The target is an HTH merR-type domain-containing protein: MRGDPTPRSARGVYGISVASELSGIPPQTLRHYERRGLLTPARSDGGTRRYSDDDLARLKRISQLVDQGVNLVGVAHILDLESKNDQLKADYSALELLNAKLKTRQNPERAAAPRQCRGEARREAV

The starting binder is an antibody Fv: VH: QVQLVQSGAEVKKPGASVKVSCKGSGYTSTNPYIHWVRQAPGQRLEWIGEIDMKDGETRYNQKFKGRVTLTVDISASTAYMELSSLRSEDTAVYYCARLQNGKYKFDIWGQGTLVTVSS VL: DVVMTQSPLSLPVTPGEPASISCRSSQSPLQSEGLSILNWYLQKPGQSPQLLIYGVSNRASGVPDRFSGSGSGTDFTLKISRVEAEDVGVYYCMQLGIDLDTFGQGTKVEIK

Backbone model:
């Protein structure tokens, strides 16, 4: 119904010249990174590249690794491992929530009204 | 079961043109680039150029300046290479390929198209 | 203009013995500041090329561990620890650069 579940940070909004300006990376190098699989920007209906805020963060990470002397294949491996680690952390958090729900159903008497929550801060993107 | 299937062999006279097709199937890659490579008899592989299958943007080896045109039919997932003003030296097998690197560990090559230029 | 030079161009081998192929790029270290990628391909007789090694030292999927790549800067090496009869063909290094992709001349490996 509402068509786009894409988080705002993942929405492609910047053209290549703006992304080049914001990242400090020349456009031909941005295309090279895409050609070699380090970055996959969204494309408009006409095929025009649209970079997201997540893409800009990824480009910053690529630049950091290249500046440290990591070759592009090594950069790709590190980015893949970082992405997998993030996914594992998310999966772990989801399993923790599910486990807490199952324990509450398994023993409702132990779920007596707990003290108000500890005010956990949650990362929030705007 | 990703495949690139090329059009069949061609025999041409000097000065003519040839257009080789390369159709992708079984492929959902985010990498949109098709490369063209040729190999004359007894010679090394030679990169001709590449085309972005999503917007038709091209990159060419300057050796082929003005004689090669790469195009794409996006809806048909088909790339084309046209080589004009053929010479006997253009006799070669012409390959299309998807060359992926970084975290993607496979390349995919078409079966090759023999183009023979003879008087 | 990058030139990739392979050595040797012809390599007769005995099955079971090791083989080594070198590849040198004409590109200076400043021009090759880590933005290019170095791959190795095998073209078996009558076949399309197939990827063996990508990014200097990474084996492609399904490639036996007897194949290994190494090198840095402008000098790269492909090694086969124990050559098998199925390893015959022409081996190519390839530099995937920003502006131009370039193959070496090829090294023909054959059973002597």
């Amino acid at each position: 119904m509402r068509g786009d579940p894409t988080p705002r940070s993942a929405r492609g909004v910047y053209g290549i010249s703006v992304a080049s300006e914001l990242s400090g990376i020349p456009p031909q190098t941005l295309r090279h990174y895409e050609r070699r699989g380090l970055l996959t920007p969204a494309r408009s209906d006409g095929g025009t590249r649209r970079y997201s805020d997540d893409d800009l963060a990824r480009l910053k990470r690529i630049s950091q690794l290249v500046d440290q002397g990591v070759n592009l294949v090594g950069v790709a491996h590190i980015l893949d491992l970082e992405s997998k680690n993030d996914q594992l952390k998310a999966d772990y958090s989801a399993l923790e929530l599910l486990n807490a729900k199952l324990k509450t159903r398994q023993n409702p008497e132990r779920a007596a009204a707990p003290r108000q929550c500890r005010g956990e801060a949650r990362r929030e993107a705007v | 079961q990703v495949q690139l299937v090329q059009s069949g062999a061609e025999v041409k006279k000097p000065g003519a043109s040839v257009k080789v097709s390369c159709k992708g199937s079984g492929y959902t890659s985010t990498n949109p680039y098709i490369h063209w490579v040729r190999q004359a008899p007894g010679q090394r592989l030679e990169w001709i150029g590449e085309i972005d299958m999503k917007d038709g943007e091209t990159r060419y080896n300057q050796k082929f300046k003005g004689r090669v045109t790469l195009t794409v039919d996006i809806s048909a997932s088909t790339a084309y290479m046209e080589l004009s003003s053929l010479r006997s030296e253009d006799t070669a097998v012409y390959y299309c390929a998807r060359l992926q690197n970084g975290k993607y560990k496979f390349d995919i090559w078409g079966q090759g198209t023999l183009v023979t230029v003879s008087s | 203009d990058v030139v990739m030079t392979q050595s040797p161009l012809s390599l007769p081998v005995t099955p079971g013995e090791p083989a080594s192929i070198s590849c040198r790029s004409s590109q200076s270290p400043l021009q090759s500041e880590g933005l290019s990628i170095l791959n190795w391909y095998l073209q078996k007789p009558g076949q399309s090329p197939q990827l063996l090694i990508y990014g200097v030292s990474n084996r492609a999927s399904g490639v036996p561990d007897r194949f290994s790549g190494s090198g840095s800067g402008t000098d790269f090496t492909l090694k086969i620890s124990r050559v098998e009869a199925e390893d015959v063909g022409v081996y190519y290094c390839m530099q995937l650069g920003i502006d131009l992709d370039t193959f070496g001349q090829g090294t023909k490996v054959e059973i002597k």

The site centres on the target helix bearing H32, R35 and R36. The heavy chain's CDR-H2 sets acidic side chains against target R31, R35, R43 and R49, while the light chain reaches H32 and a hydrophobic patch at L72 and V73. Binder residues are marked heavy or light and numbered sequentially along each chain; unmarked residues are the target's. All structures and binding effects here are computed, not measured.

Heavy G102, in CDR-H3, only grazes target R36 and A76. Would you expect heavy G102L to help this binder engage the target?

Result: Yes, it is predicted to help greatly, and it is kept. The leucine rests against R36, L38, L72, V73 and A76, and its backbone hydrogen-bonds to that of R36. It probably fills a hydrophobic hollow that glycine leaves empty.

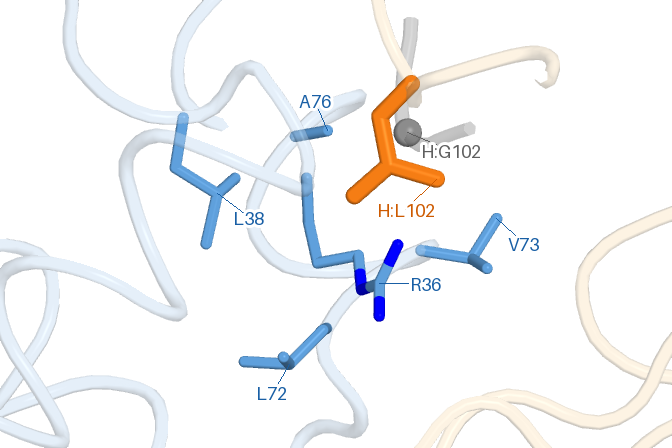
Heavy G102L beside target R36, L38, L72, V73 and A76, with the old side chain gray, the new one orange and target residues blue. Only one of the repeated predictions is pictured each time, with dashes for its possible hydrogen bonds; the description keeps to bonds found in a majority of the models.

In CDR-L3, light G97 skims H32 and R36, light I98 lies against Q28 and H32, and light D99 hydrogen-bonds to Q28. Does light G97K/I98L/D99S impair binding?

Result: Yes, predicted binding is severely impaired, and the variant is dropped. The leucine keeps the same partners and the lysine makes a backbone hydrogen bond with R36, but the serine loses Q28. Adding positive charge and removing negative charge near target arginines may be the cost.

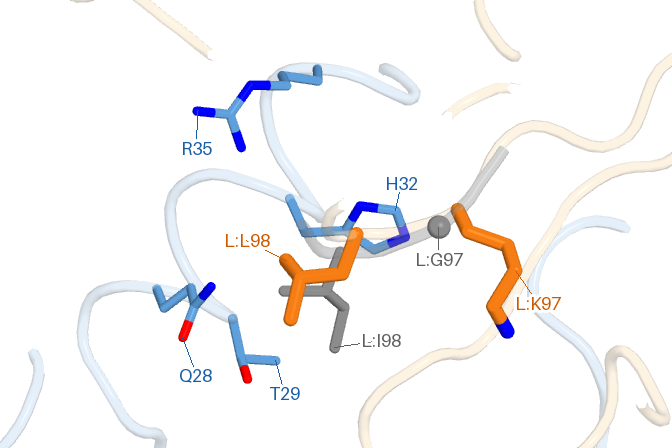
Light G97K/I98L with target Q28, T29, H32 and R35.

Heavy L102 occupies the hydrophobic patch, and light D101 forms a salt bridge with R36. In which direction does heavy L102Y/light D101A push binding?

Result: Downward in the prediction, so neither mutation stays. Tyrosine keeps most of leucine's contacts but misses L72, and alanine gives up the salt bridge. Either change could be responsible.

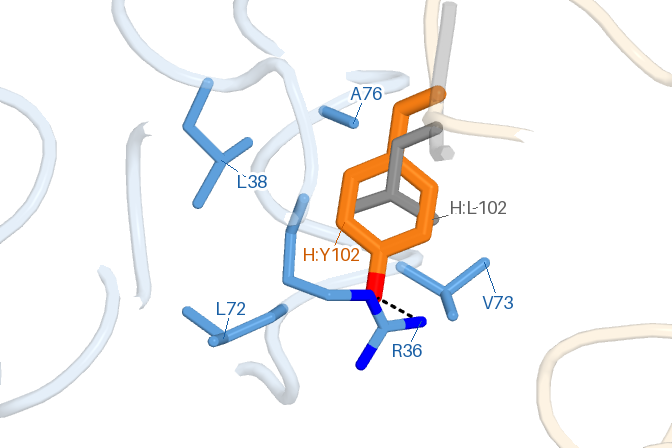
Heavy L102Y with target R36, L38, L72, V73 and A76.

Heavy Y33 hydrogen-bonds to E34 and R49 and leans on R35, while light V56 has no steady contact. Is heavy Y33F/light V56A likely to hurt the interaction?

Result: No, it is predicted to help, and this becomes the best design so far. Phenylalanine lies against E34 and R35 without the hydrogen bonds, and the alanine stays off the target. Light D99 and light D101 also lose their polar contacts, so the contacts do not explain the gain.

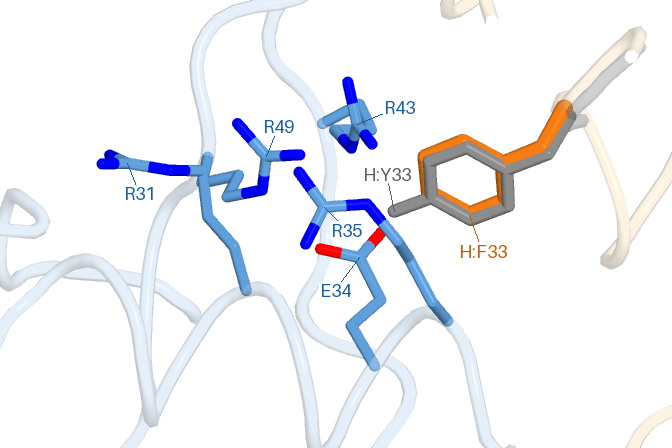
Heavy Y33F with target R31, E34, R35, R43 and R49.

Light I98 sits against Q28 and H32. Would you expect light I98M to improve engagement?

Result: No, modelled engagement seems unaffected, and isoleucine stays. Methionine holds both contacts and reaches T29, suggesting room for another hydrophobic shape.

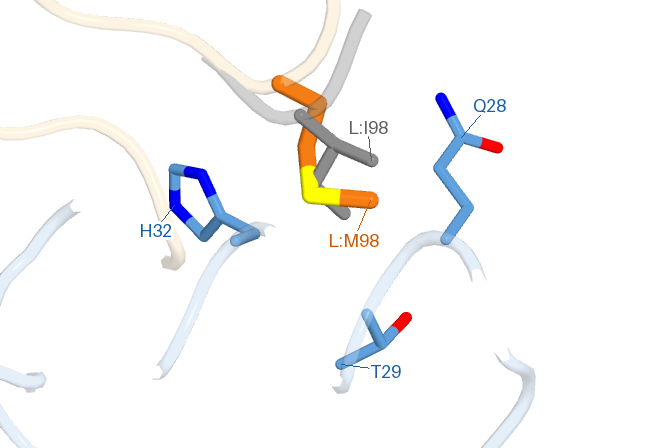
Light I98M with target Q28, T29 and H32.

Heavy P32 brushes R43, and heavy N101 meets R36 and G37. Light L35 touches target Y33 and L72 and makes a backbone hydrogen bond with H32. Does heavy P32R/N101V with light L35V impair binding?

Result: Yes, predicted binding falls sharply, and the variant is discarded. No reliable pose emerges, so contacts cannot identify the cause. An extra arginine near target R43 is one suspect.

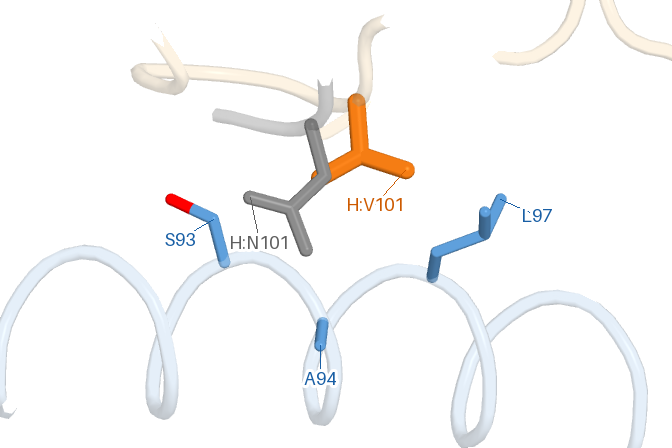
Heavy N101V with target S93, A94 and L97, the old binder laid onto the new pose.

Heavy R59 touches R35 and lies near R36, both positive like itself. Light G55 grazes V73, and light I98 contacts Q28 and H32. Which way does heavy R59E with light G55W/I98Q push binding?

Result: Steeply downward in the prediction, and nothing is kept. The pose is again uncertain. Glutamate ought to suit nearby arginines, so tryptophan's bulk or glutamine's polarity may be at fault, but none is tested alone.

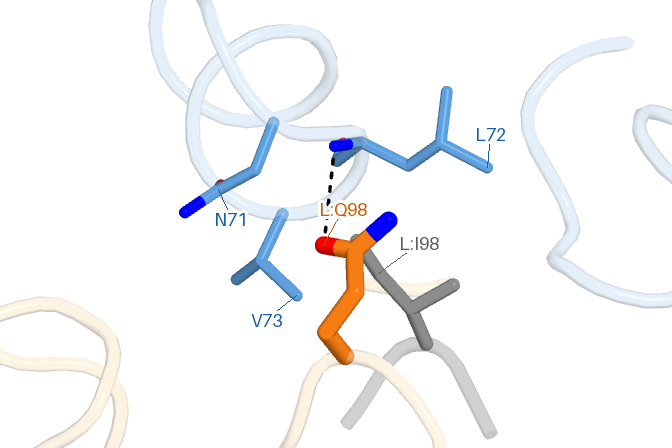
Light I98Q with target N71, L72 and V73, the old binder laid onto the new pose.

Heavy F106 and light E33 have no steady target contact, and light G34 just reaches N71 and L72. Could you say whether heavy F106Q with light E33I/G34L is likely to hurt the interaction?

Result: No, it is expected to help, and all three mutations carry forward. Light L34 settles against G69 and N71 and forms a backbone-to-backbone hydrogen bond with L72, while the other two stay off the target. Heavy N101 and light G97 gain hydrogen bonds with R35 and R36, respectively. The loops may seat better overall, though no single mutation can take the credit.

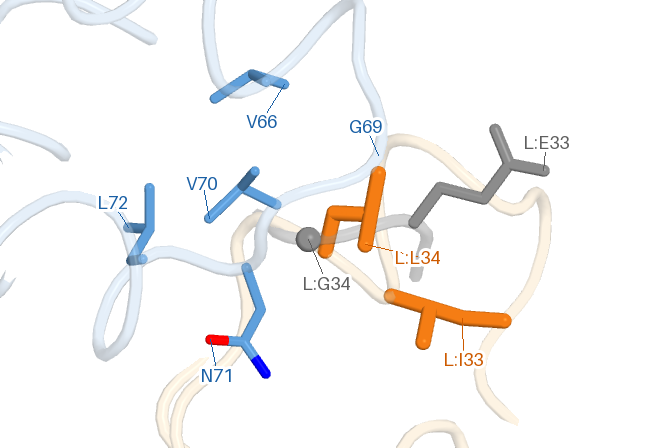
Light E33I/G34L with target V66, G69, V70, N71 and L72.

Heavy F33 rests on E34 and R35, and heavy E50 forms a salt bridge with R35. Would you expect heavy F33I/E50I to help?

Result: No, predicted engagement is about the same, and the pair is set aside. Heavy I33 still meets R35, but heavy I50 hardly does. A new salt bridge from heavy K54 to E34 may partly offset the lost contacts.

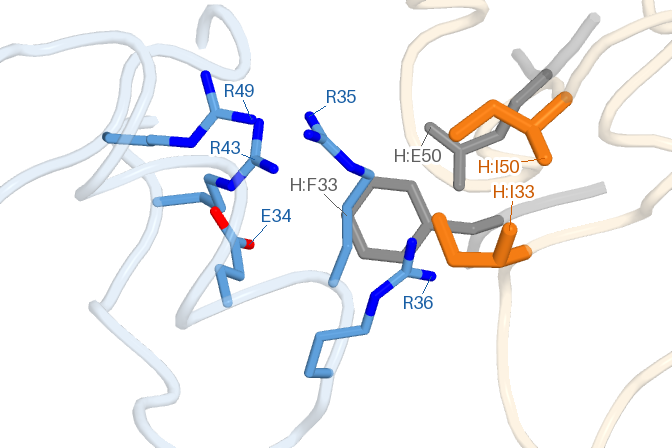
Heavy F33I/E50I with target E34, R35, R36, R43 and R49.

Heavy I34, in CDR-H1, makes no lasting target contact. Does heavy I34L impair binding?

Result: No; computed binding is left intact, and isoleucine remains. Leucine also stays off the target, which probably explains the tolerance.

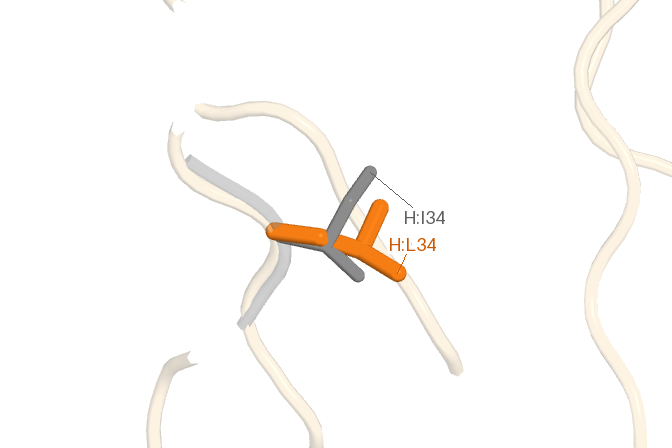
Heavy I34L, with no target residue close enough to draw.

In CDR-L1, light Q31 skims V66 and light S32 has no steady partner. In which direction does light Q31L/S32L push binding?

Result: Nowhere; the prediction stays put, and neither is adopted. The leucines add no contacts, probably because they lie too far toward the rim.

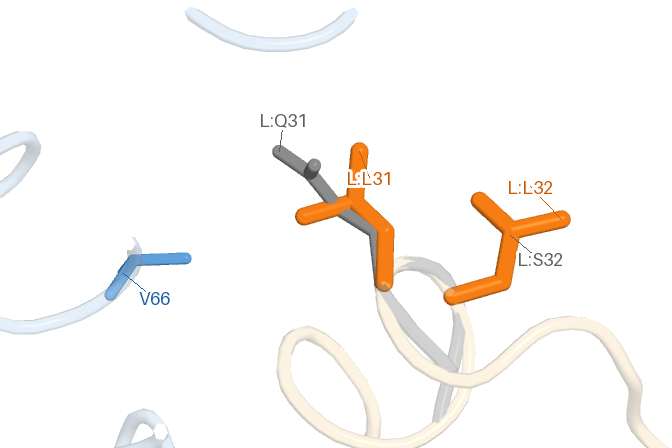
Light Q31L/S32L with target V66.

Heavy N101 hydrogen-bonds to the backbone of R35 and touches R36, while light Q31 brushes V66. Is heavy N101E/light Q31P likely to hurt the interaction?

Result: Yes, it is predicted to hurt, and the variant is dropped. Glutamate lies against R36 and G37 without the hydrogen bond, and proline loses V66. Unlike asparagine, a glutamate side chain cannot donate to a backbone carbonyl, which may matter, though proline could also distort its loop.

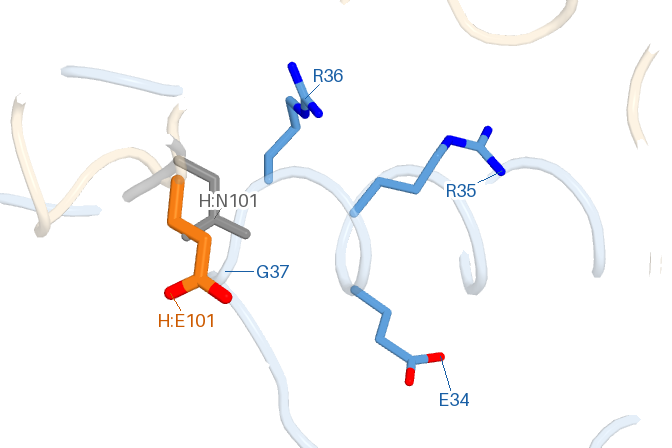
Heavy N101E with target E34, R35, R36 and G37.

Heavy F33 contacts E34 and R35, heavy K54 leans on R43, and heavy K103 touches G37 and hydrogen-bonds to T40. Would you expect heavy F33Y/K54E/K103R to help?

Result: No, modelled engagement hardly moves, so the best design so far stands. Tyrosine regains its hydrogen bonds to E34 and R49, glutamate forms a salt bridge with R43, and arginine keeps the bond to T40. The added polar contacts may only repay the cost of displacing water.

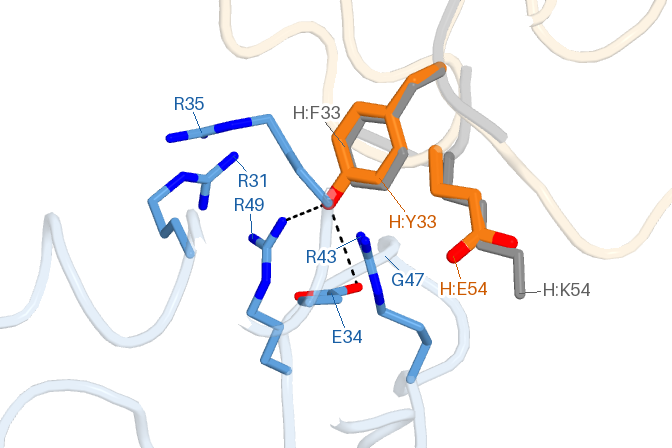
Heavy F33Y/K54E with target R31, E34, R35, R43, G47 and R49.

Light L34 engages G69, N71 and the backbone of L72. Light Y54 now has no steady contact, and light N58 grazes V73 and H77. Does light L34T/Y54E/N58V impair binding?

Result: No; predicted binding holds about level, though the variant is not adopted. Neither threonine nor glutamate holds a contact, and valine only skims V73. Light I37 picks up L72 and may compensate, or the contacts of light L34 may be dispensable.

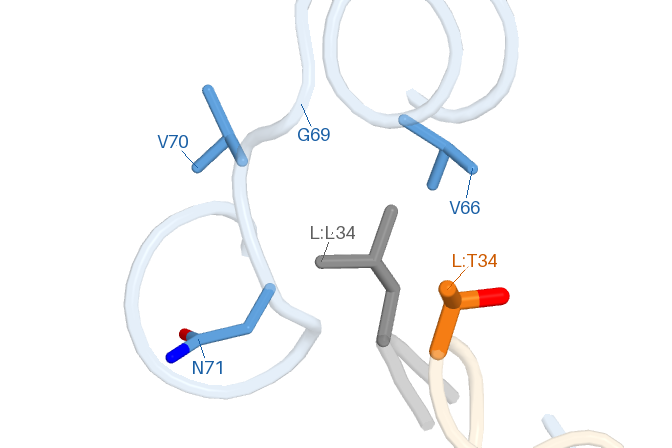
Light L34T with target V66, G69, V70 and N71.

Heavy I34 sits off the interface, and light Q31 just reaches V66. Which way does heavy I34L/light Q31L push binding?

Result: Neither way in the prediction, and the design is left as it is. Contacts are unchanged, consistent with both positions being peripheral.

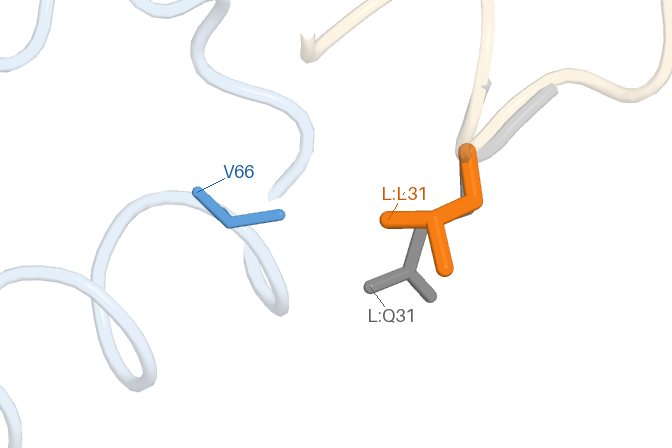
Light Q31L with target V66.

Light L100, in CDR-L3, has no steady target partner. Is light L100S likely to hurt the interaction?

Result: No, the modelled interaction stays about the same, and leucine is retained. Serine finds no partner either, so this side chain probably contributes little.

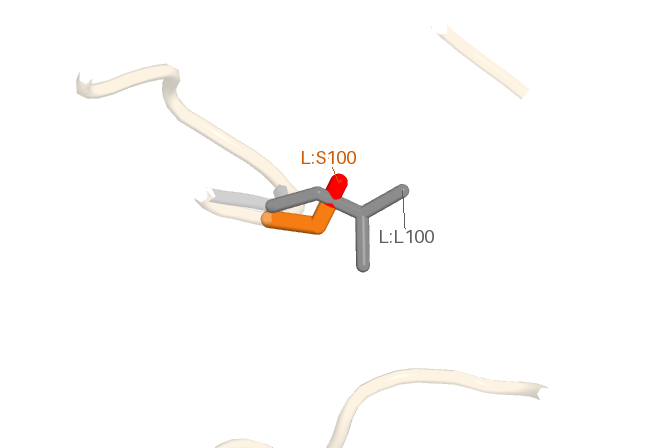
Light L100S, with no target residue close enough to draw.

The best design overall carries heavy Y33F/G102L/F106Q and light E33I/G34L/V56A, and is predicted to bind far better than the start: VH: QVQLVQSGAEVKKPGASVKVSCKGSGYTSTNPFIHWVRQAPGQRLEWIGEIDMKDGETRYNQKFKGRVTLTVDISASTAYMELSSLRSEDTAVYYCARLQNLKYKQDIWGQGTLVTVSS VL: DVVMTQSPLSLPVTPGEPASISCRSSQSPLQSILLSILNWYLQKPGQSPQLLIYGASNRASGVPDRFSGSGSGTDFTLKISRVEAEDVGVYYCMQLGIDLDTFGQGTKVEIK

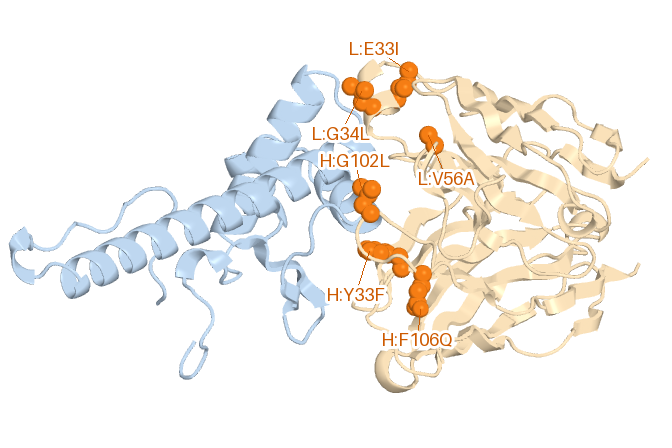
The whole final complex, with the target pale blue, the binder pale orange and side chains that differ from the start as orange spheres.

What does this target want from a binder? Most clearly, the predictions favor leucine at heavy 102, reaching the hydrophobic patch of L38, L72, V73 and A76; it is the only gain traced to a single mutation. Around it, the favored design has a hydrogen-bonding asparagine at heavy 101 and hydrophobic side chains at light 35, 37 and 98. Acidic heavy D52, heavy D55, heavy E57 and light D101 face the target's arginines. Heavy 33 appears to accept aromatic or aliphatic side chains against R35, while heavy E50 and light L34 seem replaceable in the combinations tried.

The predictions disfavor variants that add positive charge near R36 or R43 through light G97K or heavy P32R, replace heavy N101, or put large rings at heavy 102 or light 55, although each warning comes from mutations made together. Extra hydrophobic side chains at light 31 and 32 bring no predicted benefit.